# Interface mutations in an antibody Fv against pseudoazurin

The target is pseudoazurin from Alphaproteobacteria.

Target sequence: MNYRKYIIGFLLATTMSGSAFAADHEVDMLNKGADGPMVFEPMLSKIAIGDTITFVPKDKGHNAETIKKLMPEGAEPFKSKMNETKTYAFEKPGVYLIRCTPHYSMGMVALVIVGDDTSNLQSIKDAKLPKPARERVDKALSQL

Starting Fv, with heavy (HC) and light (LC) chains each numbered sequentially: VH: QVQLQESGPGLVKPSETLSLTCTVSGFSIDDQTWHWVRQAPGKGLEWLGVIHGDGSPDYNTPFTSRLTISVDTSKNQFSLKLSSVTAADTAVYYCAREEGVSLGHWGQGTLVTVSS VL: EIVLTQSPDFQSVTPKEKVTITCRASQSVYWLLHWYQQKPDQSPKLLIKHASTLESGIPSRFSGSGSGTDFTLTINSLEAEDAATYYCQQGLDLPVTFGQGTKLEIK

The two are predicted to dock like this:
């Protein structure tokens, strides 16, 4: 007498229309990284519209802020407190230059590309930046 | 050659607003970071605040309600306004340029006296 | 807020001697510690940046050392023109803070 119970789950395939889940990306704030002192890692992030970045102070003495003229028009600015882990949602497509407030003059910047509309990229290319920041941004741009 | 020069009234009445301008030559103001520091007679250096060339300021905590730092890129200048002054605000006021989180270039300083 | 404490507050010194000034931070500032000289009625002048890097045009008798919380400015073979007040400054965090100063006078 062979008695076997099979539980066959009826898998109802439903199409989930119109929904894409936002991803979160981590960017670390470091006293020393691959590109030298005072860095965001990764320096370059390419993300989807609506994704978030969590800026994590792995070392003390850092924050993250948008730069008013170096972000897409209509994007919401932010400035985190020193040593704060900060999550920011990138809802406007385009190119953002993010800086650490106290370490901007040492080149502590991150470049974030959101979606496919990079019409403001030329303003980043033309920006007058502290020399170490200009060098890091130009290096990141050369990888695109 | 980088030069910074403070300018403004040397005498300000109590309760009024102290207003100073730093004129920068030899550098464009909009790609650098700029500080205000003061020194009361016979005392140490006191940091007031900083502004990046894009107009983003940060202020020392005791001054957040009274202090405004601003940039005028068309004139290559940045400025300080300190409201509601008292005799305790009598000091030499310096502007300075930040280079790698140090202050490598300073103005000559201007004495501001708060007196009736 | 990072507090910087200098020692001594005041020192009367003899020319040609070695002078040592210390700066202690209330928390690690890593290597982001700078030294300034201020002569009477003059602006502060950057001497040493990033703990140990001598600024261009500063005499080699000046040197800086230390990291973390404990830093030293050294003047090897003091000159009469070195009579001044010396300040340390940290560049790690906002607000920017200075030490209280060390006044050197020539004996």

All structures and outcomes described here are computational predictions rather than measurements.

## 1. HC glutamate 99 to aspartate

Introducing aspartate in place of HC glutamate 99 leaves predicted affinity about the same. Either side chain at this CDR-H3 position only grazes target Ser105, so shortening it probably has little to disturb. The starting design remains the current lead.

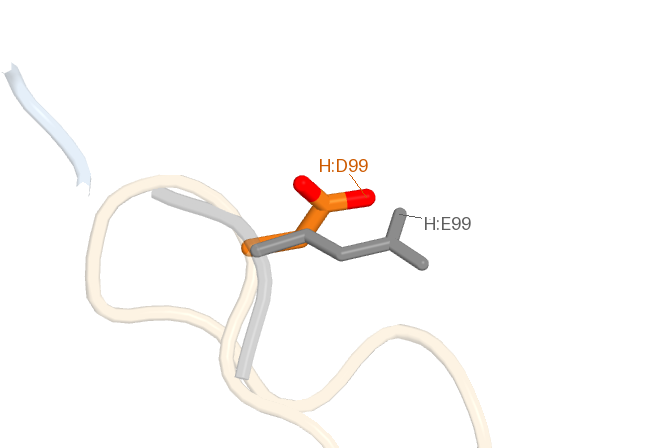
HC glutamate 99 (gray) to aspartate (orange), with no target residue (blue in other close-ups) near enough to be drawn. In every panel, a dashed line is a polar contact in that particular model; the text counts only contacts that most of the models share.

## 2. HC serine 56 to asparagine

With HC serine 56 mutated to asparagine, predicted affinity rises. Both residues hydrogen-bond from CDR-H2 to target Glu65, but the longer amide may reach the carboxylate with better geometry. This mutant becomes the current lead.

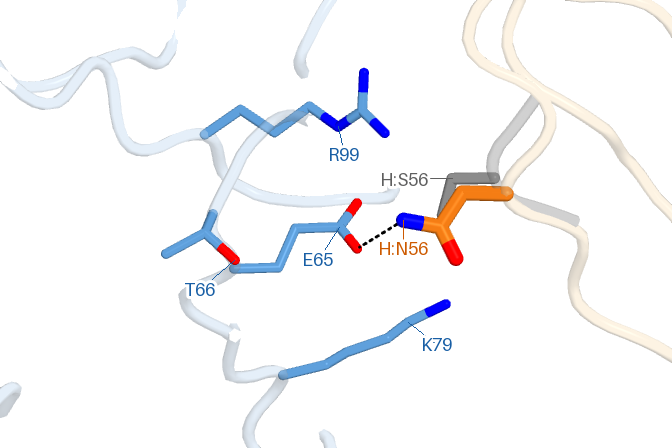
HC serine 56 to asparagine, with target Glu65, Thr66, Lys79 and Arg99.

## 3. LC leucine 92 to isoleucine

As a result of mutating LC leucine 92 to isoleucine, computed affinity decreases sharply. The CDR-L3 leucine rests against target Gly61 and hydrogen-bonds through its backbone to target His103. Isoleucine only brushes this surface, and HC His52 also loses its packing against target Thr101. Branching next to the backbone may distort the loop. Leucine is retained.

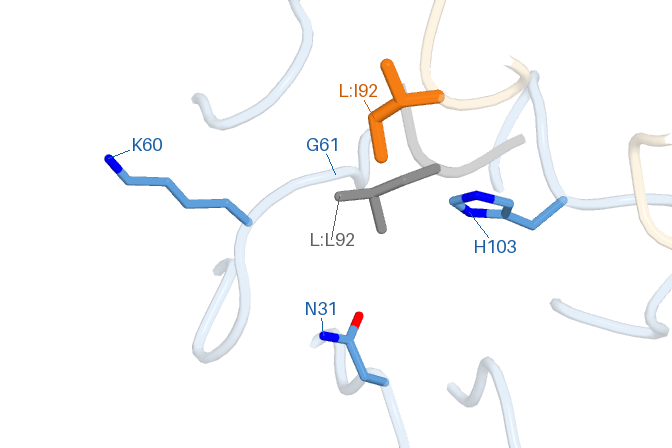
LC leucine 92 to isoleucine, with target Asn31, Lys60, Gly61 and His103.

## 4. LC glycine 91 to asparagine

If LC glycine 91 is mutated to asparagine, the Fv is expected to bind far worse. The glycine backbone, also in CDR-L3, hydrogen-bonds to target His103. The mutant cannot be placed reliably on the target, so its contacts cannot explain the loss. Glycine stays.

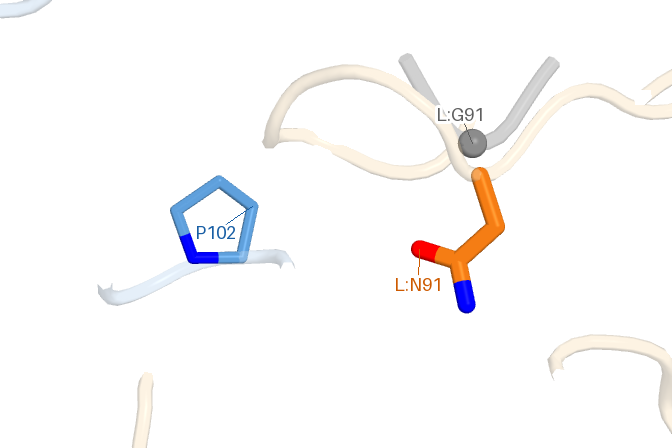
LC glycine 91 to asparagine, beside target Pro102.

## 5. LC tyrosine 30 to serine

The model indicates that mutating LC tyrosine 30 to serine strengthens the interface. The CDR-L1 tyrosine lies against target Asn31, which serine hardly reaches, but LC Asp93 gains a hydrogen bond to target Asn83. Removing the ring may let the neighbouring loop settle more favorably. Serine joins the current lead.

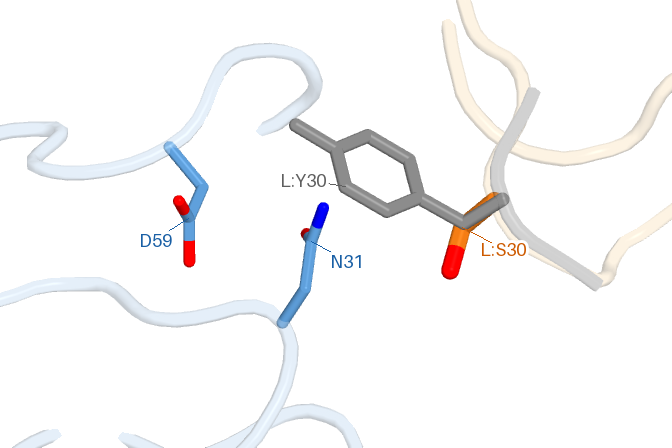
LC tyrosine 30 to serine, with target Asn31 and Asp59.

## 6. HC aspartate 54 to asparagine

For the HC aspartate 54 to asparagine mutant, predicted binding is far worse. The CDR-H2 aspartate forms a salt bridge with target Arg99, whereas the mutant has no dependable binding orientation. Because asparagine is similar in size but neutral, the lost charge is the likely cause. Aspartate is kept.

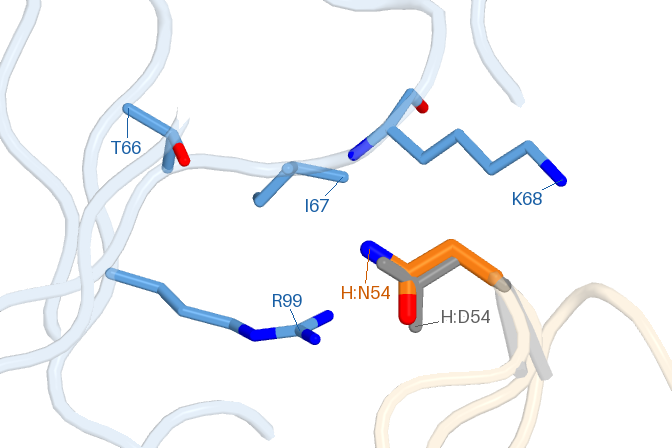
HC aspartate 54 to asparagine, overlaid on the earlier design's pose, with target Thr66, Ile67, Lys68 and Arg99.

## 7. HC glutamate 99 to arginine and LC leucine 92 to valine

Introducing HC glutamate 99 to arginine together with LC leucine 92 to valine greatly decreases predicted affinity. Arginine gives up glutamate's faint contact with target Ser105 and finds no stable partner, while valine loses the backbone hydrogen bond to target His103. The Fv shifts: CDR-H1 gains contacts with target Lys131, but HC His52 loses its packing against target Arg99 and its bond to the target Thr101 backbone.

Valine branches like isoleucine, suggesting the same difficulty, although the effects of the paired mutations cannot be separated. Neither is kept.

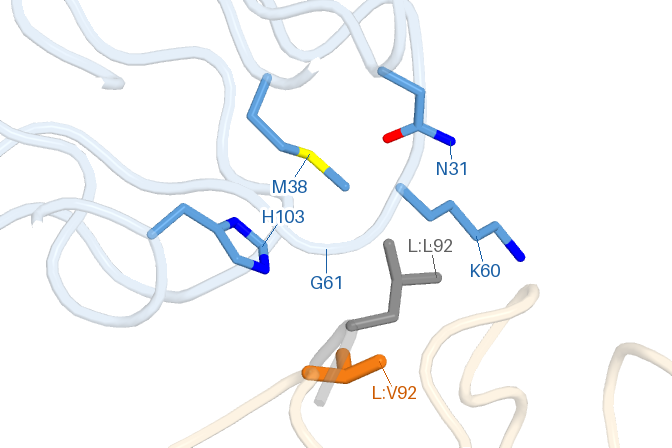
LC leucine 92 to valine, with target Asn31, Met38, Lys60, Gly61 and His103.

## 8. LC leucine 94 to tyrosine

With LC leucine 94 mutated to tyrosine, modelled affinity stays roughly where it was. Leucine, in CDR-L3, covers target Met82, Thr101 and Pro102, while tyrosine packs only against the proline. Aromatic rings pair well with proline, which may offset the narrower contact. The current lead is unchanged.

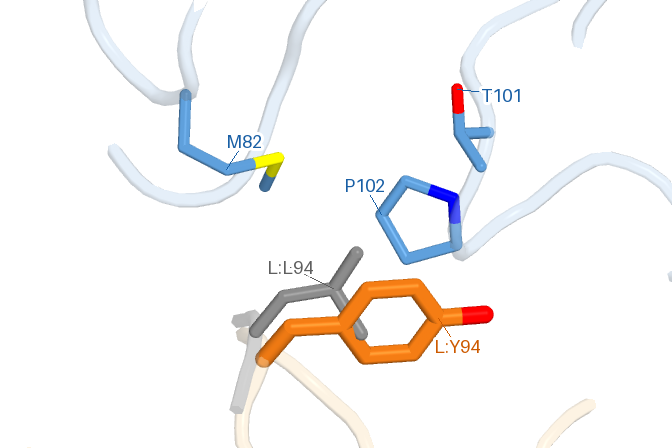
LC leucine 94 to tyrosine, with target Met82, Thr101 and Pro102.

## 9. HC asparagine 56 to glutamate

As a result of mutating HC asparagine 56 to glutamate, predicted affinity decreases. In the current lead, asparagine hydrogen-bonds to target Glu65 and Lys79; glutamate merely skims target Lys68 and Arg99. Unlike serine or asparagine, a carboxylate cannot donate a hydrogen bond, and target Glu65 probably repels it. Asparagine stays.

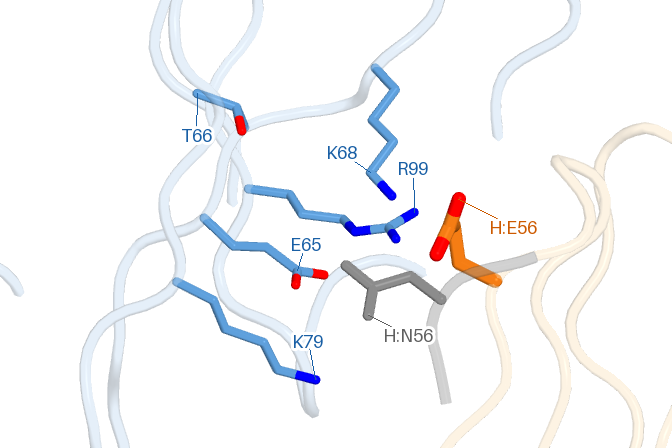
HC asparagine 56 to glutamate, with target Glu65, Thr66, Lys68, Lys79 and Arg99.

## 10. HC aspartate 30 to asparagine

If HC aspartate 30 is mutated to asparagine, the Fv is expected to bind better. A glancing CDR-H1 contact with target Lys128 becomes close packing, and the Fv repositions. HC Asp31 exchanges target Lys128 for a backbone bond with target Lys131, HC Thr33 meets target Ser105, and HC Asp54 hydrogen-bonds to target Tyr104, while HC His52 loses contacts with target Arg99 and Thr101.

Removing an acid beside a lysine is not obviously favorable, so the benefit may lie in this wider rearrangement. The mutation is carried forward.

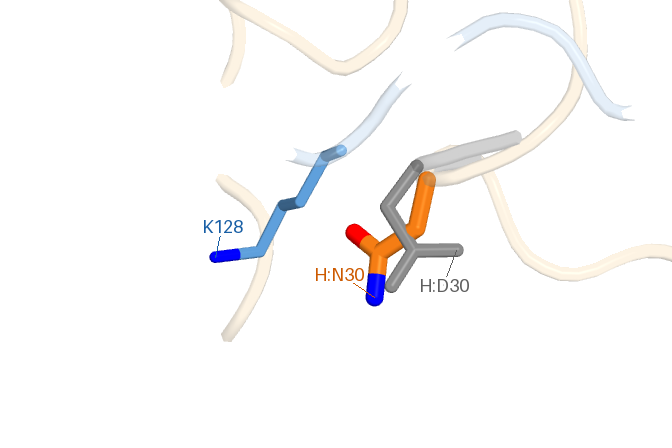
HC aspartate 30 to asparagine, with the earlier binder overlaid on the new pose, beside target Lys128.

## 11. HC aspartate 58 to serine and HC valine 101 to asparagine

The model indicates that HC aspartate 58 to serine, combined with HC valine 101 to asparagine, greatly strengthens the interface. In CDR-H2, aspartate's salt bridge with target Arg99 gives way to a hydrogen bond from serine to target Lys79. In CDR-H3, asparagine preserves valine's packing against target Met106, hydrogen-bonds to the target Pro102 backbone, and bonds through its own backbone to target Ser105.

The Fv moves again. HC His52 now hydrogen-bonds to target Arg99, and HC Asp31 lies against target Lys128 and Leu129, while the CDR-H1 contacts gained in mutant 10 disappear. Better-matched polar groups may explain the gain, but neither mutation can be credited alone. Both enter the current lead.

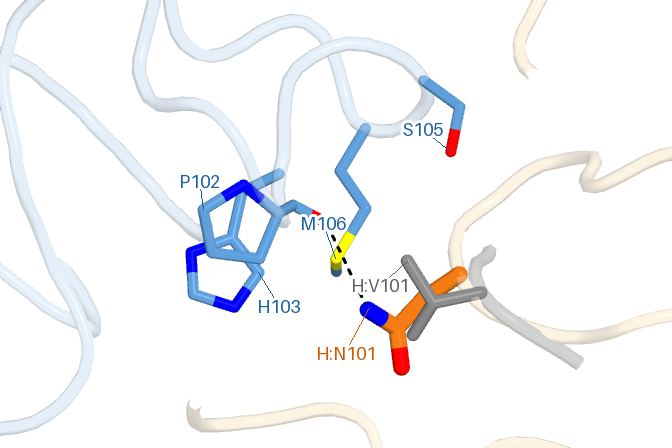
HC valine 101 to asparagine, with target Pro102, His103, Ser105 and Met106.

## 12. HC glycine 100 to glutamate

For the HC glycine 100 to glutamate mutant, computed binding is essentially no different. The CDR-H3 backbone bond to target Ser105 persists, glutamate adds packing against target Pro132, and LC Trp31 reaches target Lys32. However, HC Asn101 loses its bond to the target Pro102 backbone, perhaps cancelling these gains. Glycine is retained.

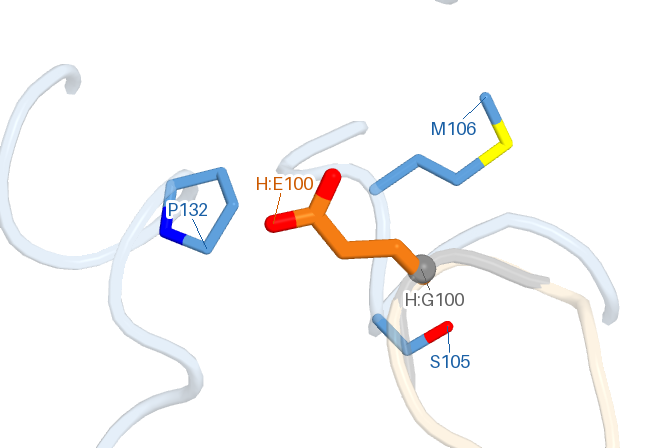
HC glycine 100 to glutamate, with target Ser105, Met106 and Pro132.

## 13. LC leucine 92 to serine

Introducing serine in place of LC leucine 92 decreases predicted affinity. Serine keeps the backbone bond to target His103 but loses the packing against target Gly61. Elsewhere, HC Asp54 releases target Lys68, and HC Asn56 loses its bond to target Lys79. The penalty is milder than with isoleucine, possibly because an unbranched residue preserves the backbone geometry. Leucine stays.

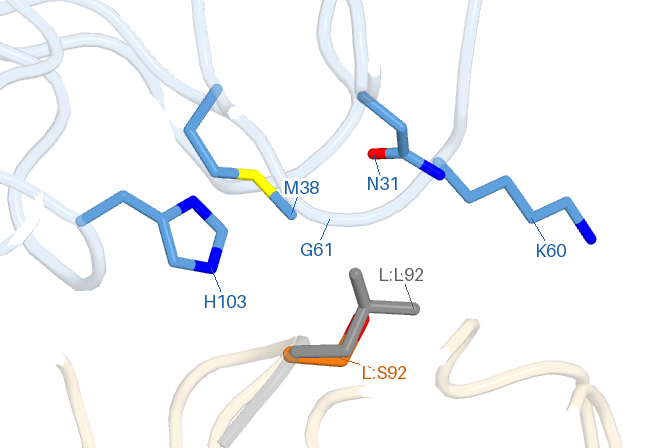
LC leucine 92 to serine, with target Asn31, Met38, Lys60, Gly61 and His103.

## 14. HC proline 57 to tyrosine

With HC proline 57 mutated to tyrosine, predicted affinity falls steeply. The proline backbone hydrogen-bonds to target Lys79, and the mutant yields no trustworthy complex for comparison. Proline's rigidity may hold CDR-H2 in shape for its neighbours' polar contacts. The mutation is not adopted.

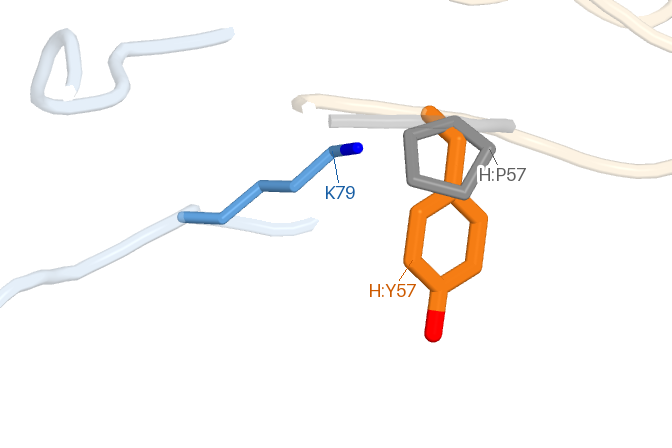
HC proline 57 to tyrosine, overlaid on the earlier design's pose, beside target Lys79.

## 15. LC glycine 91 to isoleucine

After mutation of LC glycine 91 to isoleucine, modelled affinity approximately holds. The backbone bond to target His103 survives, although HC Asn101 loses its bond to the target Pro102 backbone. Since isoleucine is tolerated, size alone is unlikely to explain mutant 4; asparagine's polarity or backbone preferences may matter more. The current lead keeps glycine.

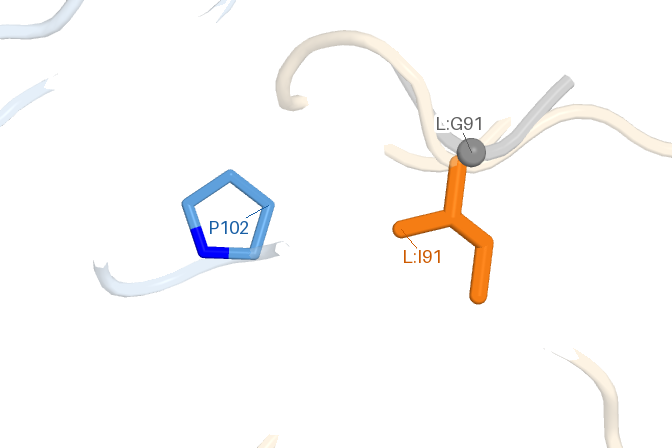
LC glycine 91 to isoleucine, beside target Pro102.

## The final design and what the predictions favor

The best design is mutant 11, predicted to bind far better than the start, with a confidently modelled interface. It carries HC aspartate 30 to asparagine, HC serine 56 to asparagine, HC aspartate 58 to serine, HC valine 101 to asparagine and LC tyrosine 30 to serine.

Final sequence: VH: QVQLQESGPGLVKPSETLSLTCTVSGFSINDQTWHWVRQAPGKGLEWLGVIHGDGNPSYNTPFTSRLTISVDTSKNQFSLKLSSVTAADTAVYYCAREEGNSLGHWGQGTLVTVSS VL: EIVLTQSPDFQSVTPKEKVTITCRASQSVSWLLHWYQQKPDQSPKLLIKHASTLESGIPSRFSGSGSGTDFTLTINSLEAEDAATYYCQQGLDLPVTFGQGTKLEIK

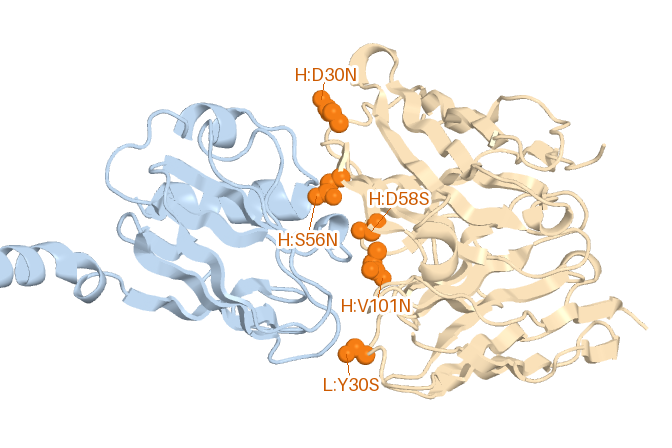
The final complex, with the target pale blue, the binder pale orange and side chains that differ from the start as orange spheres.

Against the target's charged patch of Glu65, Lys79 and Arg99, the predictions favor an acid at HC 54, a neutral amide at HC 56 and proline at HC 57, with HC His52 packing alongside. Serine at HC 58 and asparagine at HC 101 are favored as a pair. In the first loop of each chain, asparagine at HC 30 and a small serine at LC 30 are preferred.

Around target residues 102 to 106, the modelled interface combines hydrogen bonds with nonpolar packing. HC Glu98 and the backbones of HC 100 and 101 engage target Ser105, while the backbones of LC 91 and 92 engage target His103. LC Trp31 and LC Leu32 together cover target Pro37, Met38 and Met106, and either leucine or tyrosine at LC 94 suits target Pro102. Of the residues tried at LC 92, only leucine provides both packing and the backbone bond.

The predictions argue against neutralizing HC 54, placing an acid at HC 56, exchanging HC Pro57 for tyrosine, putting asparagine at LC 91, or using a small or β-branched side chain at LC 92.